# An antibody Fv against a bacterial ketosteroid isomerase-like protein

Target: MTASTVTPPSEMSDEDKLALAREMFHAWDTKDWEGVIDLFADDGVLHSVMQEPLVGRDVVGERIRALGAITERITLRILAIGIIDGKVFVQRVDDFDTVTGSHGEVPVVGILSIAGGRVTEWLEYYDRPSLLVGMGVDAPAH

Starting Fv, with VH and VL each numbered sequentially: VH: QVQLVQSGAEVKKPGASVKVSCKASGYTFILYNIVWVRQAPGQGLEWMGDLKAYDGETFYSENFKGRVTMTRDTSTSTVYMELSSLRSEDTAVYYCARARNRRSRYTHWGQGTLVTVSS VL: DIQMTQSPSSLSASVGDRVTITCQASQDISKYLSWYQQKPGKAPKLLIYYASNLKDGVPSRFSGSGSGQDYTLTISSLQPEDFATYYCLQTYSTPPTFGQGTKLEIK

Here is the predicted structure of the unmutated complex.
Amino acid sequence: MTASTVTPPSEMSDEDKLALAREMFHAWDTKDWEGVIDLFADDGVLHSVMQEPLVGRDVVGERIRALGAITERITLRILAIGIIDGKVFVQRVDDFDTVTGSHGEVPVVGILSIAGGRVTEWLEYYDRPSLLVGMGVDAPAH
Amino acid sequence: QVQLVQSGAEVKKPGASVKVSCKASGYTFILYNIVWVRQAPGQGLEWMGDLKAYDGETFYSENFKGRVTMTRDTSTSTVYMELSSLRSEDTAVYYCARARNRRSRYTHWGQGTLVTVSS
Amino acid sequence: DIQMTQSPSSLSASVGDRVTITCQASQDISKYLSWYQQKPGKAPKLLIYYASNLKDGVPSRFSGSGSGQDYTLTISSLQPEDFATYYCLQTYSTPPTFGQGTKLEIK
């Protein structure tokens, strides 16, 4: 028990935050859905910013498992990643195929707030109509 | 490669204490929990408690509360489990294991440390 | 505390047999159930997590199923290296609790 090695609970180094973010994206790329869920704090938030936030790991988990059930392949292609104001900002393209044969490539900016070794908030900025088209969830055909 | 390497076997007398170490490597230590599980000869697995490496927060089994203390040293990526007031029924193999959080599975295990308590 | 009851306590089987081991939780554990294999003198090894997810590197003859209170580990065609003791673990509620184990022996 050495005081010089203790990291304060509310502050992580930028390197540790980036390591967690890359662990998150690796879990997505390998379809490790329980690994994705594990990285959220108990009260963690996943928020596509034009929709209501998903609050709590259990609620987030329900959404992640539902997305996983329809995902044949997904690659989160990181274009840029860095730390701004203590948060992880990531510019990426989500490149995916669904089990029903639909395909999407959706540009996304994500912002991850990380504390205590967990994601406390994940904000997602993207064109929702483009996502729905890629998932094969269009307006009903007439 | 994730590894958990534990300290060597110990022989103790009743009433003594033992401190077992678990050195982690191959991952970002502070992002994970370390769990301690023991197994008496010929018996099943028994959860003893866990420690969150980030801040040292611990939760102990009521069966060991008051006798078990878990600590960590982030500079050496090492967790320690100390069991005091040893009895003969504490003779067991003690394992450390890694978990992402309290609800997650135990993905990697140390090799085990035999603690023998005899008069 | 959630009690985990494994059945059977021991089992004899031949190479090539289909083997089924069950765990029953005293309350709903929402699939927070993992399966471990342990050989004599060795640490446990994770096989299955979240009831049905196969850990990378585990042979596909292992599978898990179940929900609520009732969970099953199946080995579809038993191999010589599968003779071991198997444990389930619930991590839904603190304290985490193991089943008592199922010893699988060669017939």
């Amino acid at each position: 028990m050495t005081a010089s090695t203790v990291t304060p609970p509310s502050e992580m180094s930028d390197e540790d935050k980036l390591a967690l973010a890359r662990e998150m994206f690796h879990a997505w790329d390998t379809k490790d859905w329980e690994g994705v869920i594990d990285l959220f704090a108990d009260d963690g938030v996943l928020h596509s910013v034009m929709q209501e936030p998903l609050v709590g790991r259990d609620v987030v988990g329900e959404r992640i498992r539902a997305l996983g059930a329809i995902t044949e392949r997904i690659t989160l292609r990181i274009l840029a990643i860095g730390i701004i104001d203590g948060k992880v900002f990531v510019q990426r393209v989500d490149d995916f195929d669904t089990v029903t044969g639909s395909h999407g490539e959706v540009p996304v900016v994500g912002i991850l707030s990380i504390a205590g070794g967990r994601v406390t908030e994940w904000l997602e900025y993207y064109d929702r109509p483009s996502l729905l088209v890629g998932m094969g969830v269009d307006a009903p055909a007439h | 490669q994730v590894q958990l390497v534990q300290s060597g076997a110990e022989v103790k007398k009743p009433g003594a204490s033992v401190k077992v170490s678990c050195k982690a490597s191959g991952y970002t230590f502070i992002l994970y929990n370390i769990v301690w599980v023991r197994q008496a000869p010929g018996q099943g697995l028994e959860w003893m408690g866990d420690l969150k490496a980030y801040d040292g927060e611990t939760f102990y089994s009521e069966n060991f509360k008051g006798r078990v203390t878990m600590t960590r040293d982030t500079s050496t990526s090492t967790v320690y489990m100390e069991l005091s007031s040893l009895r003969s029924e504490d003779t067991a193999v003690y394992y450390c294991a890694r978990a992402r959080n309290r609800r997650s599975r135990y993905t990697h295990w140390g090799q085990g440390t035999l603690v023998t308590v005899s008069s | 505390d959630i009690q985990m009851t494994q059945s059977p306590s021991s089992l004899s089987a031949s190479v090539g047999d289909r083997v089924t081991i069950t765990c029953q939780a005293s309350q709903d554990i929402s699939k927070y159930l993992s399966w471990y294999q342990q050989k004599p003198g060795k640490a446990p090894k994770l096989l299955i997590y979240y009831a049905s997810n196969l850990k990378d590197g585990v042979p596909s003859r292992f599978s898990g199923s179940g929900s609520g209170q009732d969970y099953t580990l199946t080995i579809s065609s038993l191999q010589p290296e599968d003779f071991a003791t198997y444990y389930c673990l619930q991590t839904y509620s603190t304290p985490p609790t193991f089943g008592q184990g199922t010893k699988l022996e060669i017939k």

Every structure and binding outcome here comes from computation, and none has been measured.

## VH Y to F at position 54, R to E at position 103

Placed in the starting design, the first template, these mutations shift predicted binding very unfavorably. In the template, VH Y54 in CDR-H2 packs against target P8, M12 and G116 and hydrogen-bonds to the backbone of P9 and S10. VH R103 in CDR-H3 forms a salt bridge with target D58. The candidate loses a hydroxyl and reverses a charge, but it has no reliable docking geometry to show which matters.

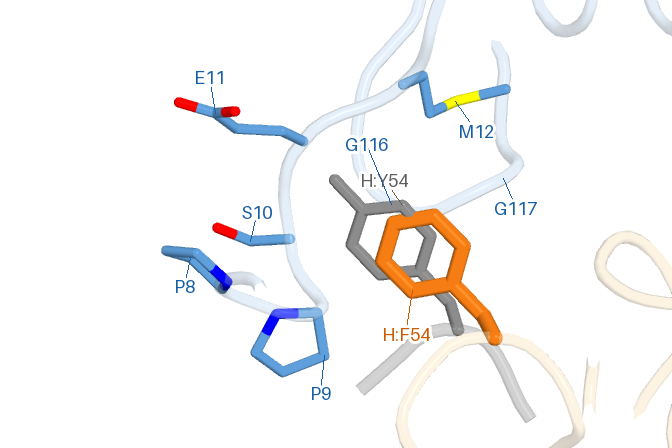
VH Y to F at position 54 near target P9, S10 and M12, with the old side chain gray, the new orange and the target blue. Dashes in these pictures mark polar contacts in a single prediction; the description keeps to bonds found in a majority of the models.

## VH D to S at position 55, VL Y to F at position 32

Upon these mutations, the complex is predicted to form much less readily. VL Y32 in CDR-L1 hydrogen-bonds to R65 on a target helix, whereas phenylalanine only grazes it. Neither residue at VH 55 makes a lasting contact, so the missing hydroxyl is the likelier cause.

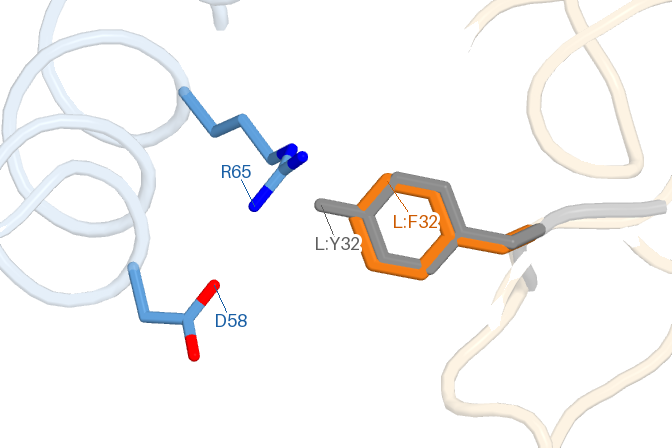
VL Y to F at position 32, with target D58 and R65.

## VH Y to L at position 32, VL Y to F at position 49

The predicted affinity of this candidate comes out far behind the template's, and its placement is uncertain. VH Y32 in CDR-H1 hydrogen-bonds to target E23, while framework residue VL Y49 bonds to target D32 and rests against E34. Neither replacement side chain can donate a hydrogen bond to a carboxylate.

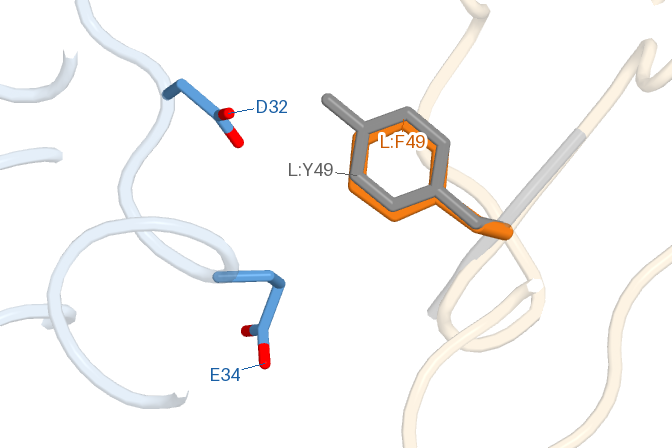
VL Y to F at position 49, with target D32 and E34.

## VH T to A at position 28, D to V at position 55, VL Y to Q at position 32

In the template, this trio shifts modelled binding sharply for the worse, leaving no dependable arrangement. VH T28 only brushes target D16 and A19, and VH D55 has no steady partner. Glutamine at VL 32 is polar, but may lack the reach and rigidity with which tyrosine meets target R65.

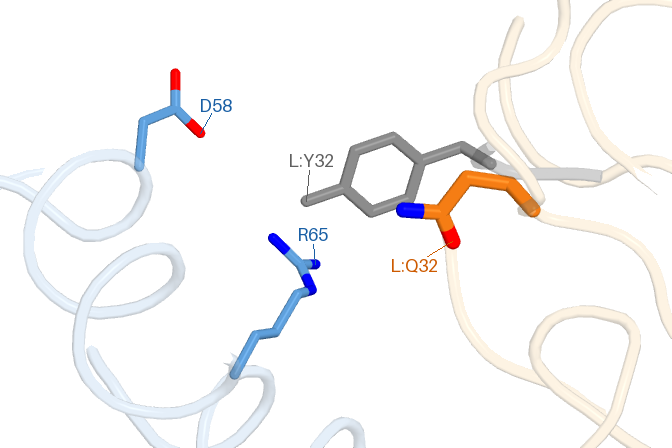
VL Y to Q at position 32, with target D58 and R65.

## VH Y to R at position 32, VL Y to K at position 49

With both mutations, the modelled complex forms far less readily. Positive charges might seem to suit the tyrosines' acidic partners, target E23 and D32, yet no convincing fit emerges. Flexible cations may be poor substitutes for the rings.

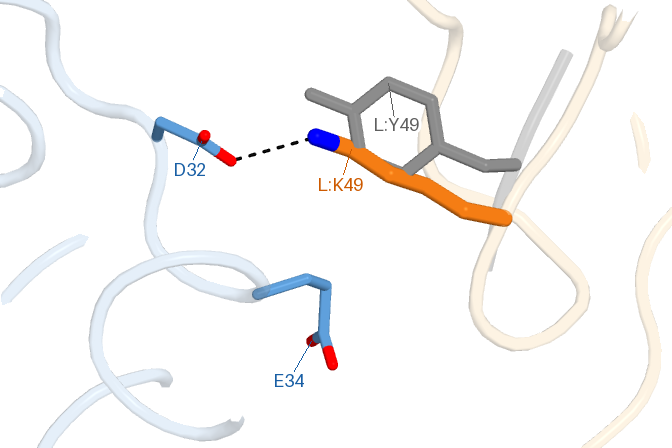
VL Y to K at position 49, with target D32 and E34.

## VH D to S at position 55, R to W at position 103, VL Y to L at position 32

This candidate's computed affinity falls well behind, with no settled orientation. Tryptophan cannot keep VH R103's salt bridge to target D58, and leucine cannot keep VL Y32's hydrogen bond to target R65. Their separate costs are unknown.

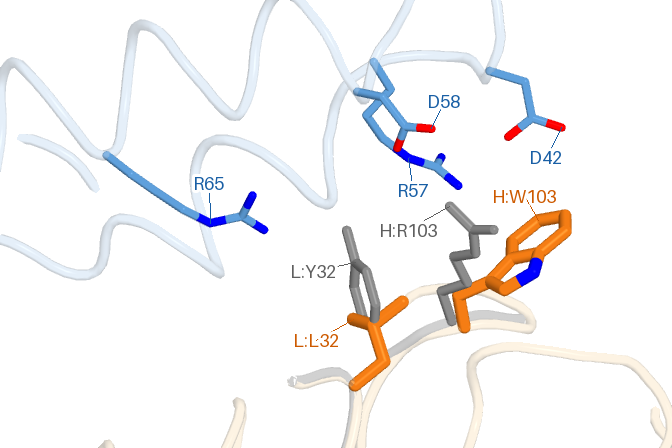
VH R to W at position 103 and VL Y to L at position 32, overlaid on the template's pose near target D58 and R65.

## VH N to Y at position 33, N to T at position 101

Introduced into the template, the pair moves predicted binding strongly downward. VH N33 scarcely meets target R118, while VH N101 in CDR-H3 hydrogen-bonds to the backbone of target D38. The shorter, branched threonine may miss that bond, although the model is too uncertain to tell.

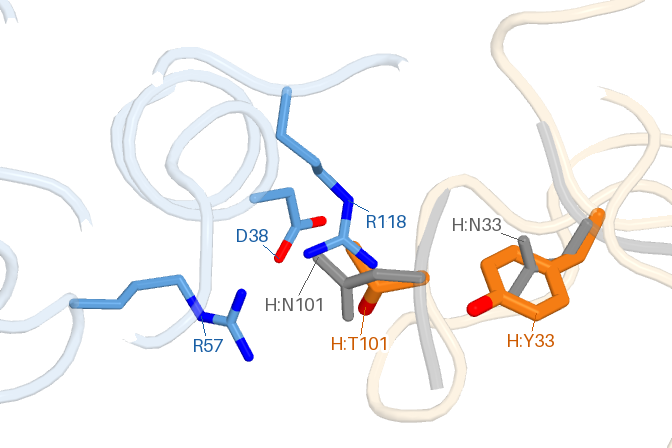
VH N to Y at position 33 and N to T at position 101, with target D38, R57 and R118.

## VH K to D at position 52, Y to F at position 54, N to T at position 101

After these changes, complex formation is expected to be much poorer, and no trustworthy placement appears. Aspartate would relieve the repulsion between VH K52 and target R118, but forfeit lysine's hydrogen bond to the G116 backbone. With VH Y54 and N101 also replaced, three backbone-binding side chains change at once.

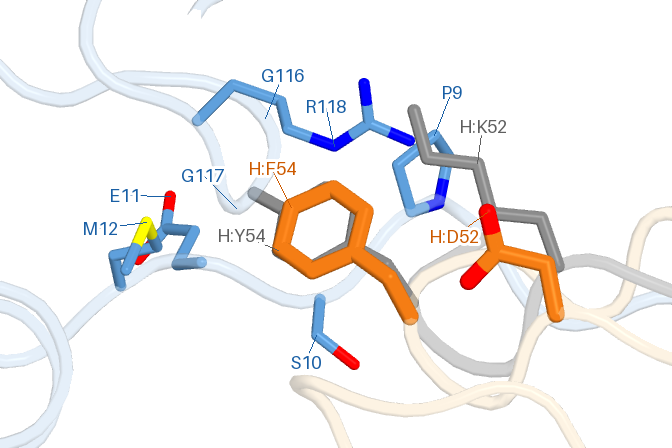
VH K to D at position 52 and Y to F at position 54, with target S10, G116 and R118.

## VH L to Y at position 31, R to E at position 103

Set against the template, this candidate comes out ahead in predicted affinity and becomes the new template. VH L31 in CDR-H1 packs against target L20 and G117. The larger tyrosine instead covers loop residues M12, G116 and G117, keeping the backbone hydrogen bond to R118. VH E103 trades a salt bridge with target D58 for one with neighboring R57, so this helix offers a partner for either charge.

Elsewhere, VH D55, R100 and N101 gain packing against target V6, R118 and R57, respectively. VH I30 leaves target D16, VH Y54 leaves M12, and VH Y32 loses its bond to E23. E103 also appeared in the first candidate, so its effect seems to depend on context.

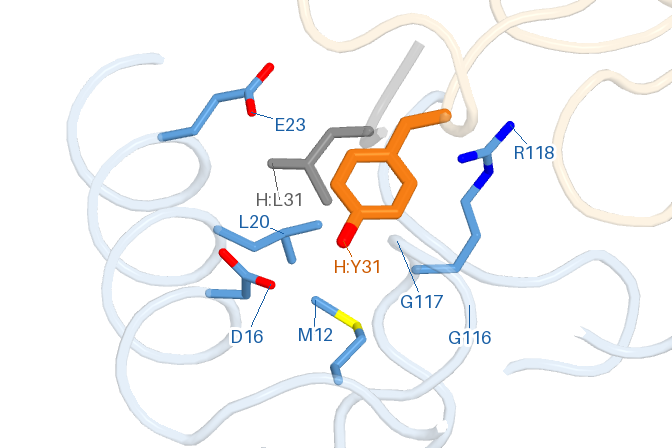
VH L to Y at position 31, with target M12, L20, G116 and G117.

## VH N to Y at position 33, Y to F at position 54, VL S to N at position 30

These mutations shift predicted binding favorably, and all three pass into the template. VH 33 and VL 30 have no steady contact before or after. VH F54 packs on target P9 and G116 just as tyrosine does, and the hydroxyl has no bond to lose in this template. VH D55 loosens from target V6. The contacts do not explain the gain.

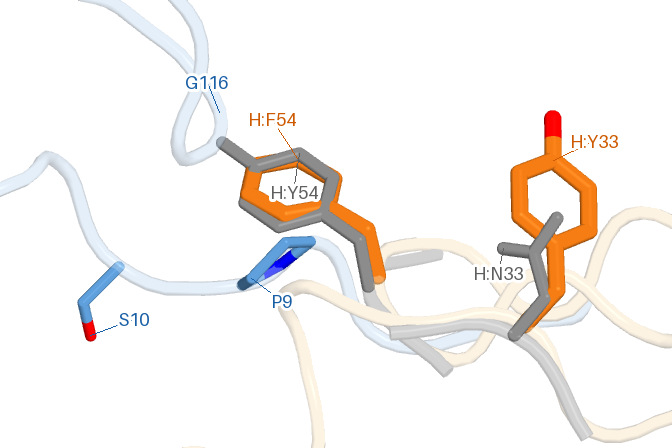
VH N to Y at position 33 and Y to F at position 54, with target P9, S10 and G116.

## VH F to M at position 54, D to S at position 55, R to S at position 100

Upon this triple change, the complex is computed to form far less readily, without a credible geometry. VH R100 in CDR-H3 forms a salt bridge with target E23 and packs against D38 and R118. Serine is too short to span these residues, and methionine at VH 54 removes the ring lying on target P9 and G116.

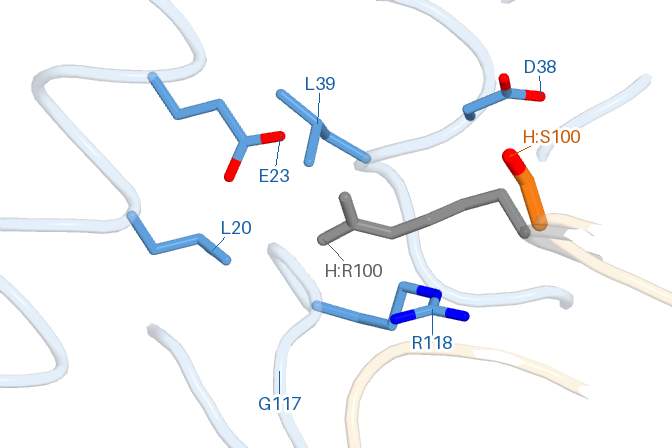
VH R to S at position 100, overlaid on the template's pose near target E23, D38 and R118.

## VH Y to I at position 31, F to L at position 54

The expected affinity of this candidate trails the template's by a wide margin. VH I31 keeps the backbone bond to target R118 but packs on L20 instead of M12, G116 and G117. VH L54 retains G116 and loses P9.

The Fv shifts. VH Y32 regains target E23 and VH R100 bonds to the G35 backbone, but VH N101 leaves target R57 and VL Y32 loses its bond to R65. The two rings may help hold the Fv in register.

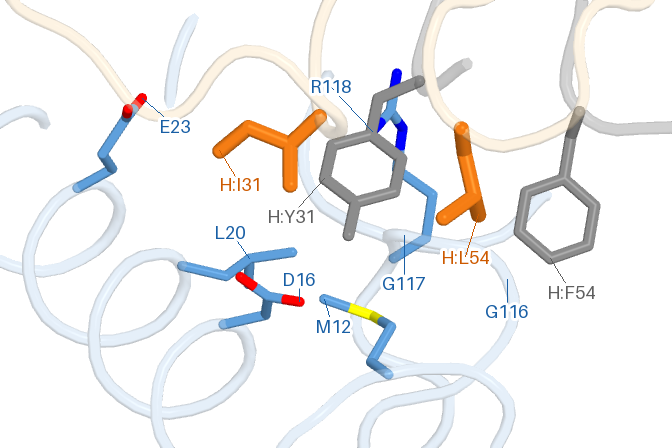
VH Y to I at position 31 and F to L at position 54, with target M12, L20, G116 and G117.

## VH S to I at position 104, R to K at position 105

Added to the template, this pair shifts modelled binding very unfavorably and leaves the docking unresolved. Both CDR-H3 residues engage target D38, S104 through a hydrogen bond and R105 through a salt bridge. Isoleucine has no hydroxyl, and lysine keeps the charge without arginine's broad, planar set of donors.

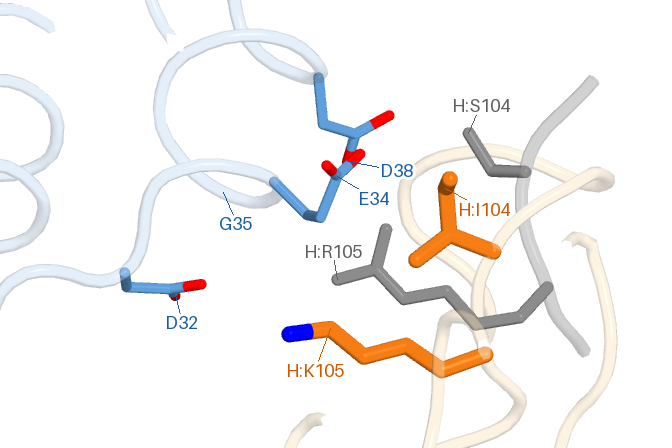
VH S to I at position 104 and R to K at position 105, with target D32, E34 and D38.

## VH G to L at position 56, R to L at position 100, VL Y to M at position 50

With these mutations, the predicted complex forms much less readily and has no clear orientation. VH G56 makes no steady contact. Leucine at VH 100 cannot pair with target E23, and methionine gives up the ring and hydroxyl with which VL Y50, in CDR-L2, packs on target E34 and R65 and bonds to R65.

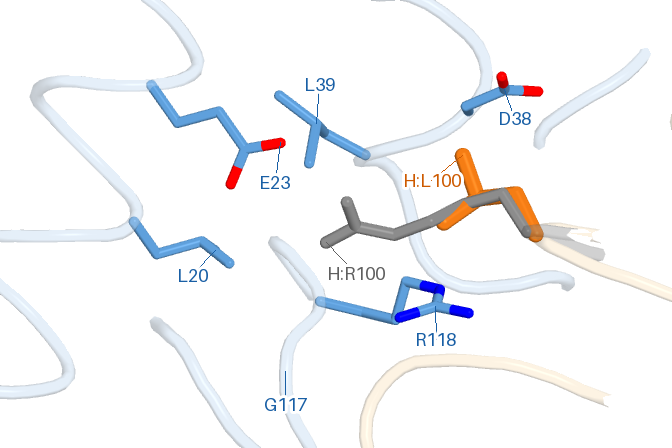
VH R to L at position 100, overlaid on the template's pose near target E23, D38 and R118.

## VH R to L at position 100, VL Y to V at position 32

In predicted affinity, this candidate comes out far behind, again without a reliable fit. Aliphatic groups replace the polar partners of target E23 and R65. Both sites probably prefer their original chemistry, though neither is tested alone.

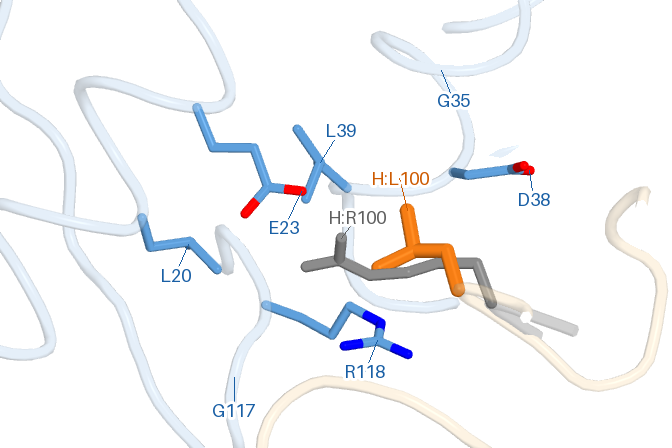
VH R to L at position 100, with target E23, D38 and R118.

## VH I to T at position 30, F to Y at position 54

Placed in the template, these mutations shift predicted binding favorably and are kept. Neither residue at VH 30 contacts the target steadily. The restored VH Y54 still packs on target G116 and trades packing on P9 for a hydrogen bond to the S10 backbone. That bond may contribute to the gain, which comes even though VH R100 loses its salt bridge to target E23 and its packing on R118.

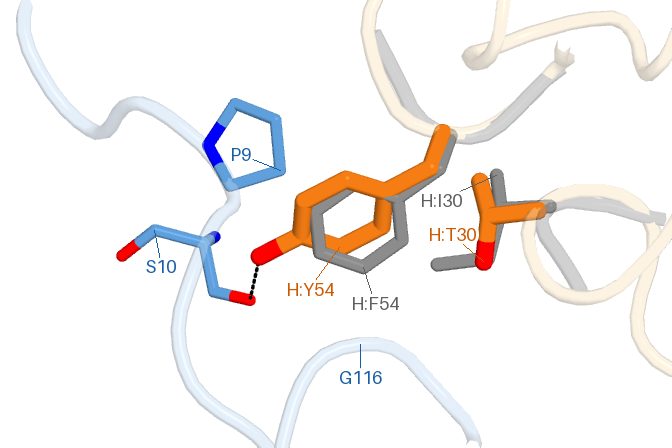
VH I to T at position 30 and F to Y at position 54, with target P9, S10 and G116.

## What the predictions favor

The last candidate is the best overall, with a confidently modelled interface and predicted binding far better than the start's. It carries VH T30, Y31, Y33 and E103 and VL N30.

Final Fv: VH: QVQLVQSGAEVKKPGASVKVSCKASGYTFTYYYIVWVRQAPGQGLEWMGDLKAYDGETFYSENFKGRVTMTRDTSTSTVYMELSSLRSEDTAVYYCARARNRESRYTHWGQGTLVTVSS VL: DIQMTQSPSSLSASVGDRVTITCQASQDINKYLSWYQQKPGKAPKLLIYYASNLKDGVPSRFSGSGSGQDYTLTISSLQPEDFATYYCLQTYSTPPTFGQGTKLEIK

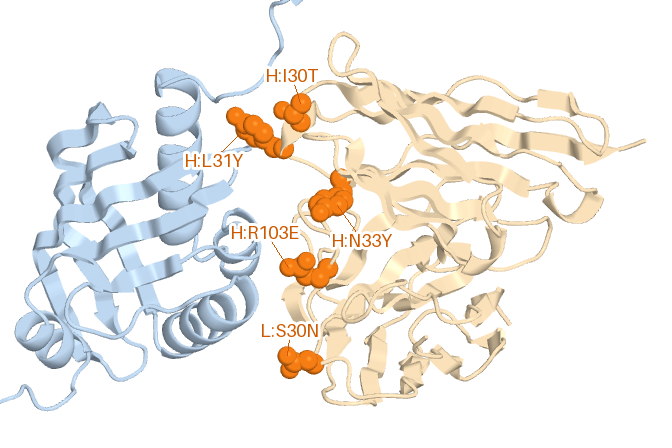
The final complex, with the target pale blue, the Fv pale orange and side chains that differ from the start as orange spheres.

Because mutations always come in groups, preferences at single positions are inferences. The predictions favor aromatic rings at VH 31 and 54, against the target's G116–G117 loop. In the final design, Y31 also packs on target L20, and Y54 bonds to S10.

CDR-H3 does best long and polar at position 100 and rich in hydrogen-bond donors nearby. VH R100, N101, S104 and R105 converge on target D38, with R100 also bonding to G117 and R118. VH E103 pairs with target R57 despite the like charge of D58. On VL, the predictions favor tyrosines at 32, 49 and 50, which together cover target E34 and R65.

The changes to avoid are replacing those VL tyrosines, shortening VH R100, stripping polar groups from around target D38, and exchanging both VH rings for aliphatic side chains.